# Substitutions in a minibinder against a Ligilactobacillus phage DNA packaging protein

The target, a phage DNA packaging protein from Ligilactobacillus: MDLGQFKRAIAIDSNVFDDVLTLCLNAAESKVQNSIGTKYPDFYADNYLYDLAVIQLADHYFKNRSATTQKGEVPILYGVNEIILQLKPKYRIYAQKQEMSDENDS

The starting binder, 87 residues long: SNEAEKLLEKAKIVMEKHVAEMKESYKKEILKILEDLLKIFKKESEELYYYTYSLYEFLEEAKTRGEVELAAKSLKRIMNMFKKQQQ

Here is the predicted structure of the unmutated complex.
């Protein structure tokens, strides 16, 4: 997901925060992918549940960059964790199929 | 299988108690039921196997009521998938 897509998703028009928004976006993508799996990154291409999780988590990182409050965090983390729990078994099935295709020499 | 259906219903009942009470004994009982389900699903359904395995891993590490509620939602999803495959 590029920065422009992220900014549009959270309705930020200014360039003032681009550096910190980029850090939040990268951290969110790493966090979500590390929670699911990283060997077959093509799994995340054109994946709207993944995109939604990344947007929610990156927005959370941005809004809480000063670490001032966690009150709004519980619903967002619940939603991100729900998406991860749905994607994890799908990724494992995808990864096993990729490995079977790679090992098929018959 | 009829055995898997009985185990899923038992897991649902104990999971509802765990969500309400957050007792380690309920968590351990659910994990044992999931282990039995994994043995059955390994032979019957790759999809149900991986979803149940992911639930097992998540519940094993769950510490908060919110996390246990997510586990309960995942179990419900597995039960719906199971019913769909039994058509």
């Amino acid at each position: 997901m590029d920065l422009g897509q992220f900014k549009r998703a959270i309705a930020i028009d200014s360039n003032v925060f681009d550096d910190v928004l980029t850090l939040c976006l990268n951290a969110a993508e790493s966090k979500v992918q590390n929670s699911i799996g990283t060997k077959y990154p093509d799994f995340y291409a054109d994946n709207y549940l993944y995109d939604l999780a990344v947007i929610q988590l990156a927005d959370h990182y941005f809004k809480n960059r000063s670490a001032t409050t966690q009150k709004g965090e519980v619903p967002i983390l619940y939603g991100v964790n729900e998406i991860i729990l749905q994607l994890k078994p799908k990724y494992r099935i995808y990864a096993q199929k990729q490995e079977m295709s790679d090992e098929n020499d018959s | 299988s009829n055995e898997a259906e009985k185990l899923l219903e038992k897991a649902k009942i104990v999971m509802e108690k765990h969500v309400a009470e957050m007792k380690e004994s309920y968590k351990k009982e659910i994990l044992k039921i999931l282990e039995d389900l994994l043995k059955i699903f390994k032979k019957e359904s790759e999809e149900l196997y991986y979803y149940t395995y992911s639930l097992y891993e998540f519940l094993e590490e769950a510490k908060t009521r919110g996390e246990v509620e997510l586990a309960a939602k995942s179990l419900k999803r597995i039960m719906n998938m199971f019913k769909k495959q039994q058509q």

The site is a helical stretch of the target from Tyr78 to Gln96, where nonpolar Leu85, Pro89 and Ile93 lie among charged Glu82, Lys88 and Arg92. The binder meets it with its third and fourth helices.

All structures here are computed models, and the binding outcomes are predictions drawn from them, not measurements. Each variant is made from, and compared with, the best design so far, called the template.

## Lys73Ile

Lys73, on the binder's fourth helix, forms a salt bridge with target Glu82. Would Lys73Ile make the binder better?

Probably not; predicted binding looks unchanged. Isoleucine gives up the bridge and only grazes target Tyr78, which suggests that this charge pair contributes little. The template keeps lysine.

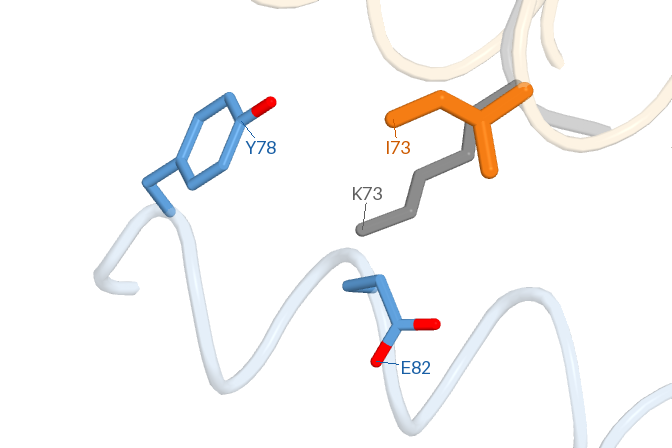
Lys73Ile, with the old side chain in gray, the new one in orange, and target Tyr78 and Glu82 in blue. Throughout, dashed lines are the polar contacts of just the one model drawn; the discussion ignores those that don't recur across predictions.

## Tyr51Trp

Tyr51, on the binder's third helix, rests against target Pro89. Does Tyr51Trp reduce affinity for the target?

No, it raises the predicted affinity. Tryptophan keeps the Pro89 contact and also reaches target Gln86 and Lys90, so its larger ring probably helps by covering more surface. This variant becomes the template.

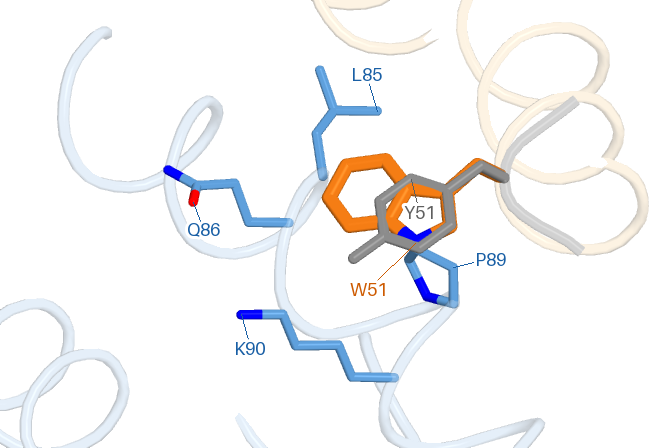
Tyr51Trp beside target Leu85, Gln86, Pro89 and Lys90.

## Trp51His

The binder's Trp51 now spans target Gln86, Pro89 and Lys90. Does the Trp51His variant hold on more tightly?

Seemingly not; its predicted grip loosens greatly, and the binder cannot be placed reliably on the target. Histidine's smaller, more polar ring is presumably a poor cover for this patch. Trp51 stays.

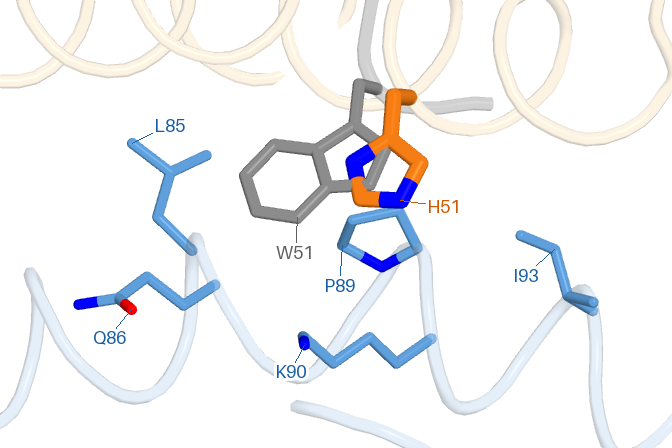
Trp51His with target Leu85, Gln86, Pro89, Lys90 and Ile93.

## Ser54Thr

In the template, Ser54 of the third helix sits against target Pro89. Is binding better after Ser54Thr, or not?

Better, yes, and by a large predicted margin. Threonine contacts target Lys88 and Pro89 and hydrogen-bonds to Arg92. Serine makes that bond in the starting design too, so the added methyl group may be what matters, filling a small gap and steadying the hydroxyl. Thr54 joins Trp51 in the template.

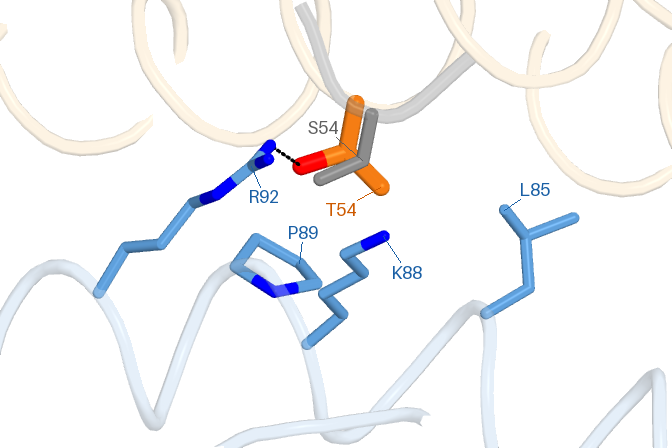
Ser54Thr among target Leu85, Lys88, Pro89 and Arg92.

## Arg77His

Arg77, on the binder's fourth helix, forms a salt bridge with target Glu82 and leans on Gln86. What does Arg77His do to affinity?

It lowers the computed affinity sharply. Histidine makes no consistent contact with the target, probably because it is too short and mostly uncharged. The template retains arginine.

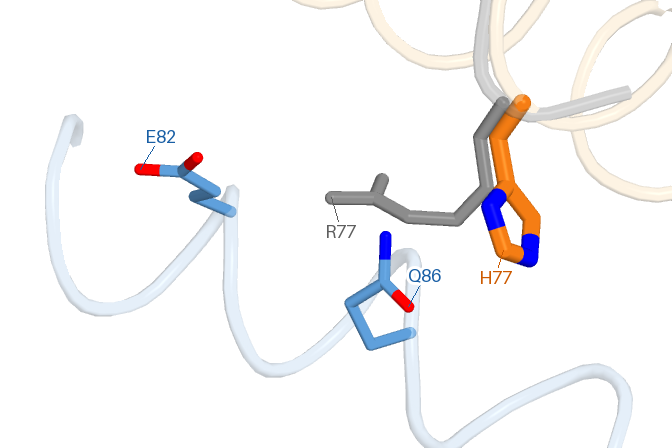
Arg77His opposite target Glu82 and Gln86.

## Lys73Trp

The template's Lys73 now merely brushes target Tyr78. Is Lys73Trp harmful or helpful to the complex?

Very harmful, the prediction says. Tryptophan presses against target Glu82 and Gln86, while binder Glu46 gains contact with target Ile93 and binder Tyr50 with target Pro89. However, the binder loses the bridge from its Arg77 to Glu82, along with the packing of its Trp51 on Lys90 and its Tyr50 on Gln96. The bulky ring seems to displace interactions worth more than those it adds, and it is not kept.

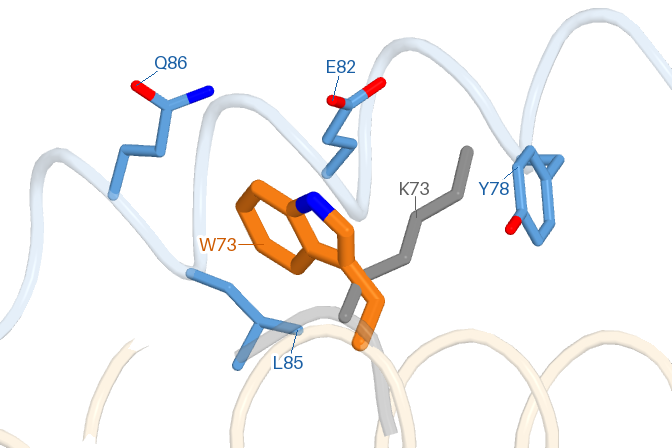
Lys73Trp with target Tyr78, Glu82, Leu85 and Gln86.

## Thr54Asn

Binder Thr54 fits against target Lys88 and Pro89 and hydrogen-bonds to Arg92. Would Thr54Asn improve the binder?

Probably not; it looks far worse in the prediction, with no dependable bound arrangement. Asparagine can form hydrogen bonds, but its longer reach and flat amide may not suit the space that threonine fills. Thr54 remains.

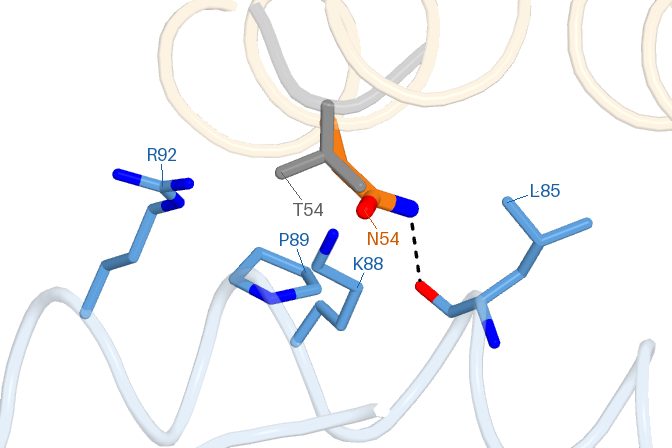
Thr54Asn near target Leu85, Lys88, Pro89 and Arg92.

## Tyr50Phe

Tyr50, on the binder's third helix, lies across target Arg92, Ile93 and Gln96, with a hydrogen bond to the last. Does Tyr50Phe reduce affinity?

No, it leaves predicted affinity about as it is. Phenylalanine loses the hydrogen bond but touches the same residues, implying that the ring matters more than the hydroxyl. The template keeps tyrosine.

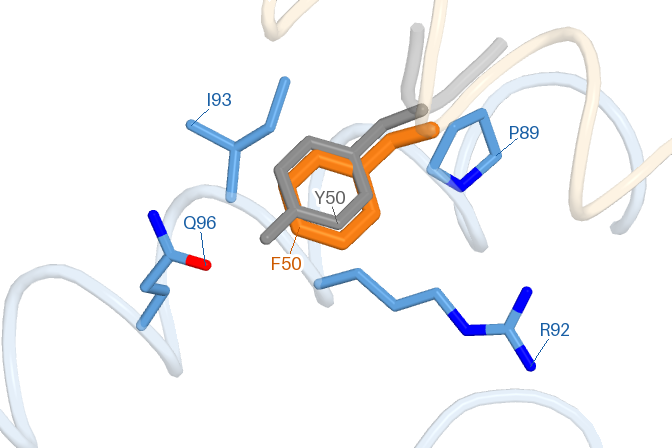
Tyr50Phe alongside target Pro89, Arg92, Ile93 and Gln96.

## Leu70Val

Leu70, on the binder's fourth helix, nestles among target Tyr78, Asn81 and Glu82. Does the Leu70Val variant hold the target more tightly?

Seemingly not; its modelled grip loosens. Valine has the same neighbours, so the contacts alone do not explain the drop. Its shorter side chain or weaker preference for helices could be responsible. Leucine stays.

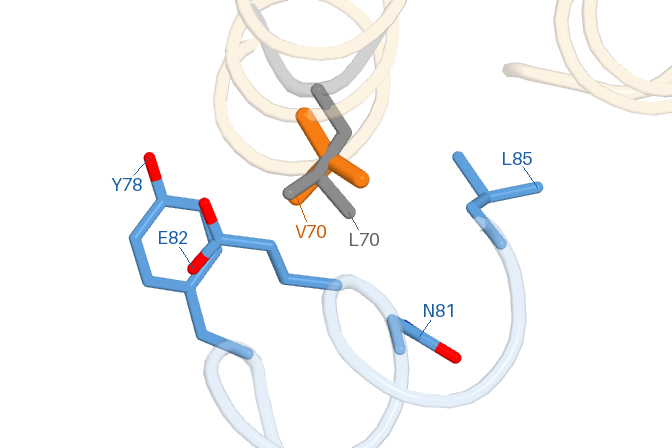
Leu70Val with target Tyr78, Asn81, Glu82 and Leu85.

## Glu46His

Glu46, on the binder's third helix, only skims target Ile93 and Gln96. Is binding better after Glu46His, or not?

Not better; it is predicted to be about the same. Histidine makes just a glancing contact with Gln96, so this edge position appears to add little with either residue. The template is unchanged.

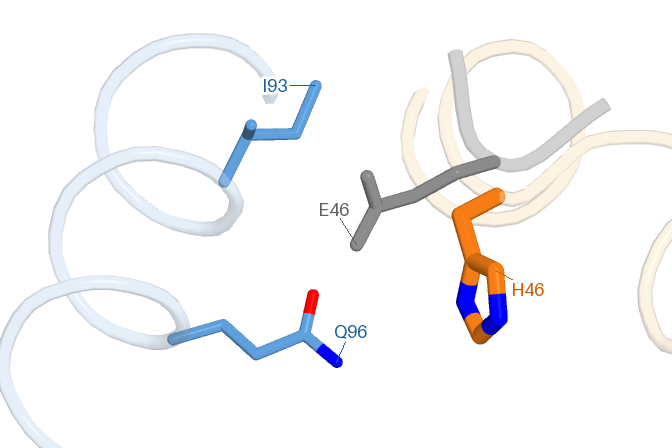
Glu46His near target Ile93 and Gln96.

## Glu57Arg

Glu57, on the binder's third helix, forms a salt bridge with target Arg92. What does Glu57Arg do to affinity?

It lowers the expected affinity greatly, and no convincing complex emerges. Reversing the charge would put a positive group beside target Lys88 and Arg92, likely turning attraction into repulsion. Glutamate is retained.

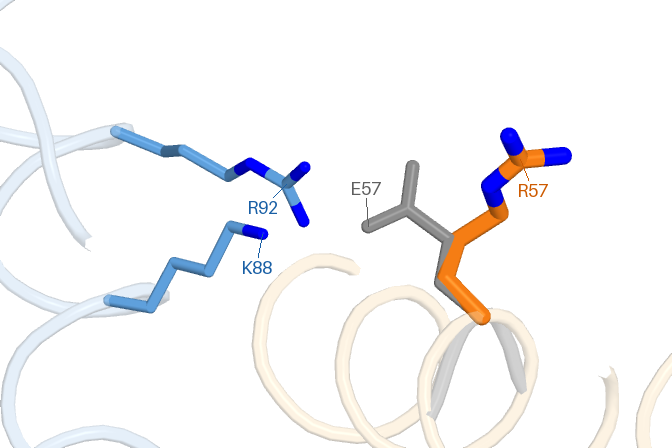
Glu57Arg laid onto the template's pose, with target Lys88 and Arg92.

## Thr54Phe

Binder Thr54 tucks between target Lys88 and Pro89 while bonding to Arg92. Is Thr54Phe harmful or helpful?

Harmful, with a large predicted loss and no well-defined position for the binder. Phenylalanine cannot supply the hydrogen bond and is probably too large for the space. The template keeps threonine.

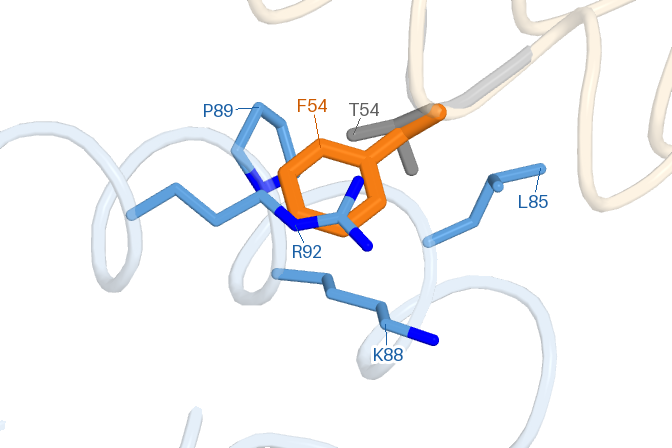
Thr54Phe overlaid on the template's pose, with target Leu85, Lys88, Pro89 and Arg92.

## Trp51Thr

The ring of binder Trp51 covers target Gln86, Pro89 and Lys90. Does the Trp51Thr variant hold on more tightly?

Seemingly not; its computed grip is far looser, and its placement is uncertain. With tyrosine, histidine and threonine all trailing tryptophan, this position appears to reward a broad aromatic surface. Trp51 stays.

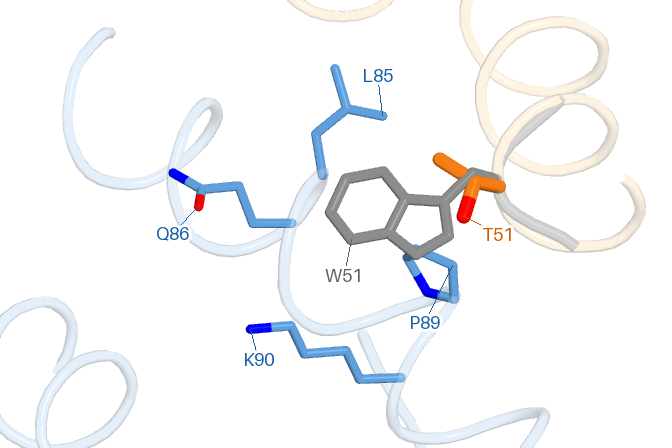
Trp51Thr laid onto the template's pose, with target Leu85, Gln86, Pro89 and Lys90.

## Thr54Tyr/Ser74Pro

Binder Thr54 engages target Lys88, Pro89 and Arg92, while Ser74 of the binder's fourth helix touches target Leu85. Is binding better after Thr54Tyr/Ser74Pro, or not?

It is not. Predicted binding is much worse, and the model gives no trustworthy contacts. Tyrosine may crowd the interface and proline may disrupt the helix, but their effects cannot be separated here. Neither is carried forward.

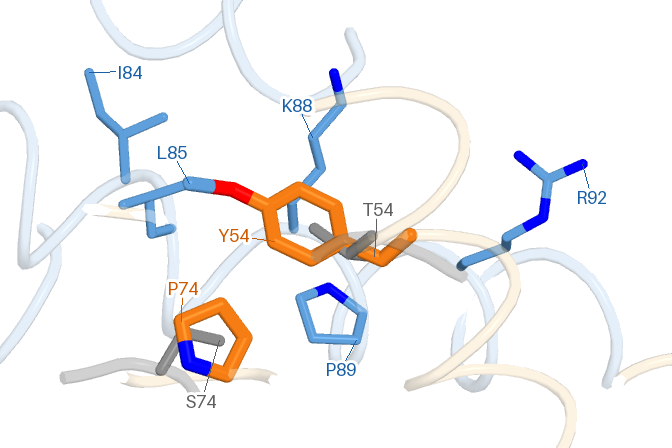
Thr54Tyr/Ser74Pro with target Ile84, Leu85, Lys88, Pro89 and Arg92.

## Trp51Phe/Phe58Pro

On the binder's third helix, Trp51 meets target Gln86, Pro89 and Lys90, and Phe58 meets target Leu85. What does Trp51Phe/Phe58Pro do to affinity?

It lowers predicted affinity steeply, leaving no clear binding geometry. Phenylalanine offers less surface than tryptophan, while proline removes a ring and cannot donate a backbone hydrogen bond to the helix. Either or both could be responsible, and the template takes neither.

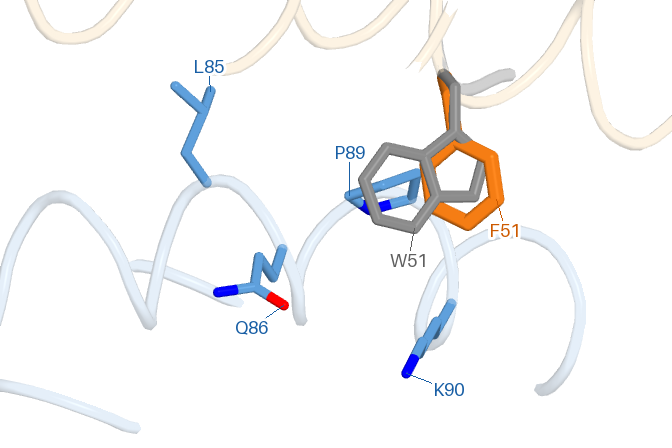
Trp51Phe in the variant laid onto the template's pose, with target Leu85, Gln86, Pro89 and Lys90.

## Tyr50Gly

Binder Tyr50 rests on target Arg92, Ile93 and Gln96 and hydrogen-bonds to Gln96. Is Tyr50Gly harmful or helpful to the complex?

Strongly harmful in the prediction, which yields no reliable docked structure. Since phenylalanine is tolerated here, losing the ring is the likely cause, perhaps compounded by glycine loosening the helix. Tyrosine remains.

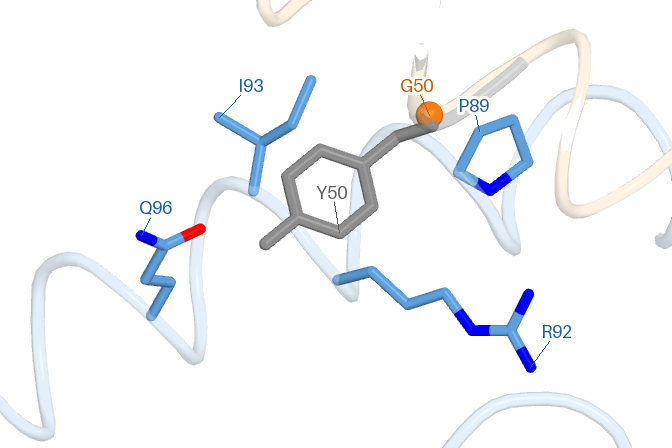
Tyr50Gly overlaid on the template's pose, with target Pro89, Arg92, Ile93 and Gln96.

## Glu46Thr/Tyr53Leu

On the binder's third helix, Glu46 lightly touches target Ile93 and Gln96, and Tyr53 lies against target Arg92. Would Glu46Thr/Tyr53Leu make the binder better?

Probably, yes; predicted binding improves. Thr46 only grazes Gln96, Leu53 keeps the Arg92 contact, and binder Tyr50 now also reaches target Pro89. The helix may sit more snugly, though neither substitution can be credited alone. Both enter the template.

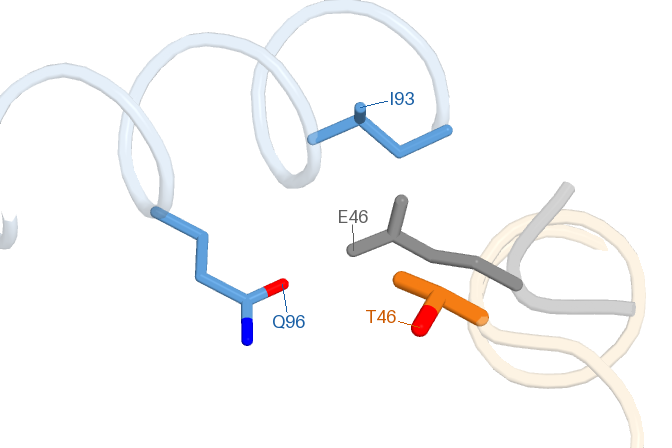
Glu46Thr with target Ile93 and Gln96.

## Glu46Thr/Tyr51Trp/Tyr53Leu/Ser54Thr

The best design overall carries these four substitutions. It is predicted to bind far better than the starting binder, and its interface is modelled with confidence.

Its sequence: SNEAEKLLEKAKIVMEKHVAEMKESYKKEILKILEDLLKIFKKESTELYYWTLTLYEFLEEAKTRGEVELAAKSLKRIMNMFKKQQQ

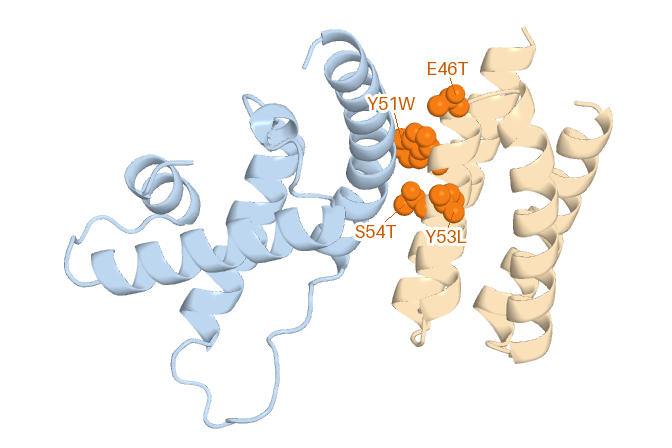
The whole final complex, with the target in pale blue, the binder in pale orange, and side chains that differ from the start as orange spheres.

## What does this target want from a binder?

The predictions favor close packing around target Pro89. On the binder, that means broad tryptophan at position 51, an aromatic ring at 50, and compact threonine at 54 to hydrogen-bond with target Arg92. Leucine is preferred to valine at 70. Binder Glu47, Leu53 and Phe58 extend the packing to target Ile93, Arg92 and Leu85 respectively, although none is tested alone.

They also favor complementary charges on either side, with binder Glu57 facing target Lys88 and Arg92, and binder Arg77 facing target Glu82. Binder positions 46 and 73 allow some variation, though tryptophan at 73 is costly. The other changes to avoid, on these predictions, are a smaller residue at 51, glycine at 50, asparagine or a bulky ring at 54, charge reversal at 57 and histidine at 77. Proline in the contacting helices also looks risky, though it appears only in paired substitutions.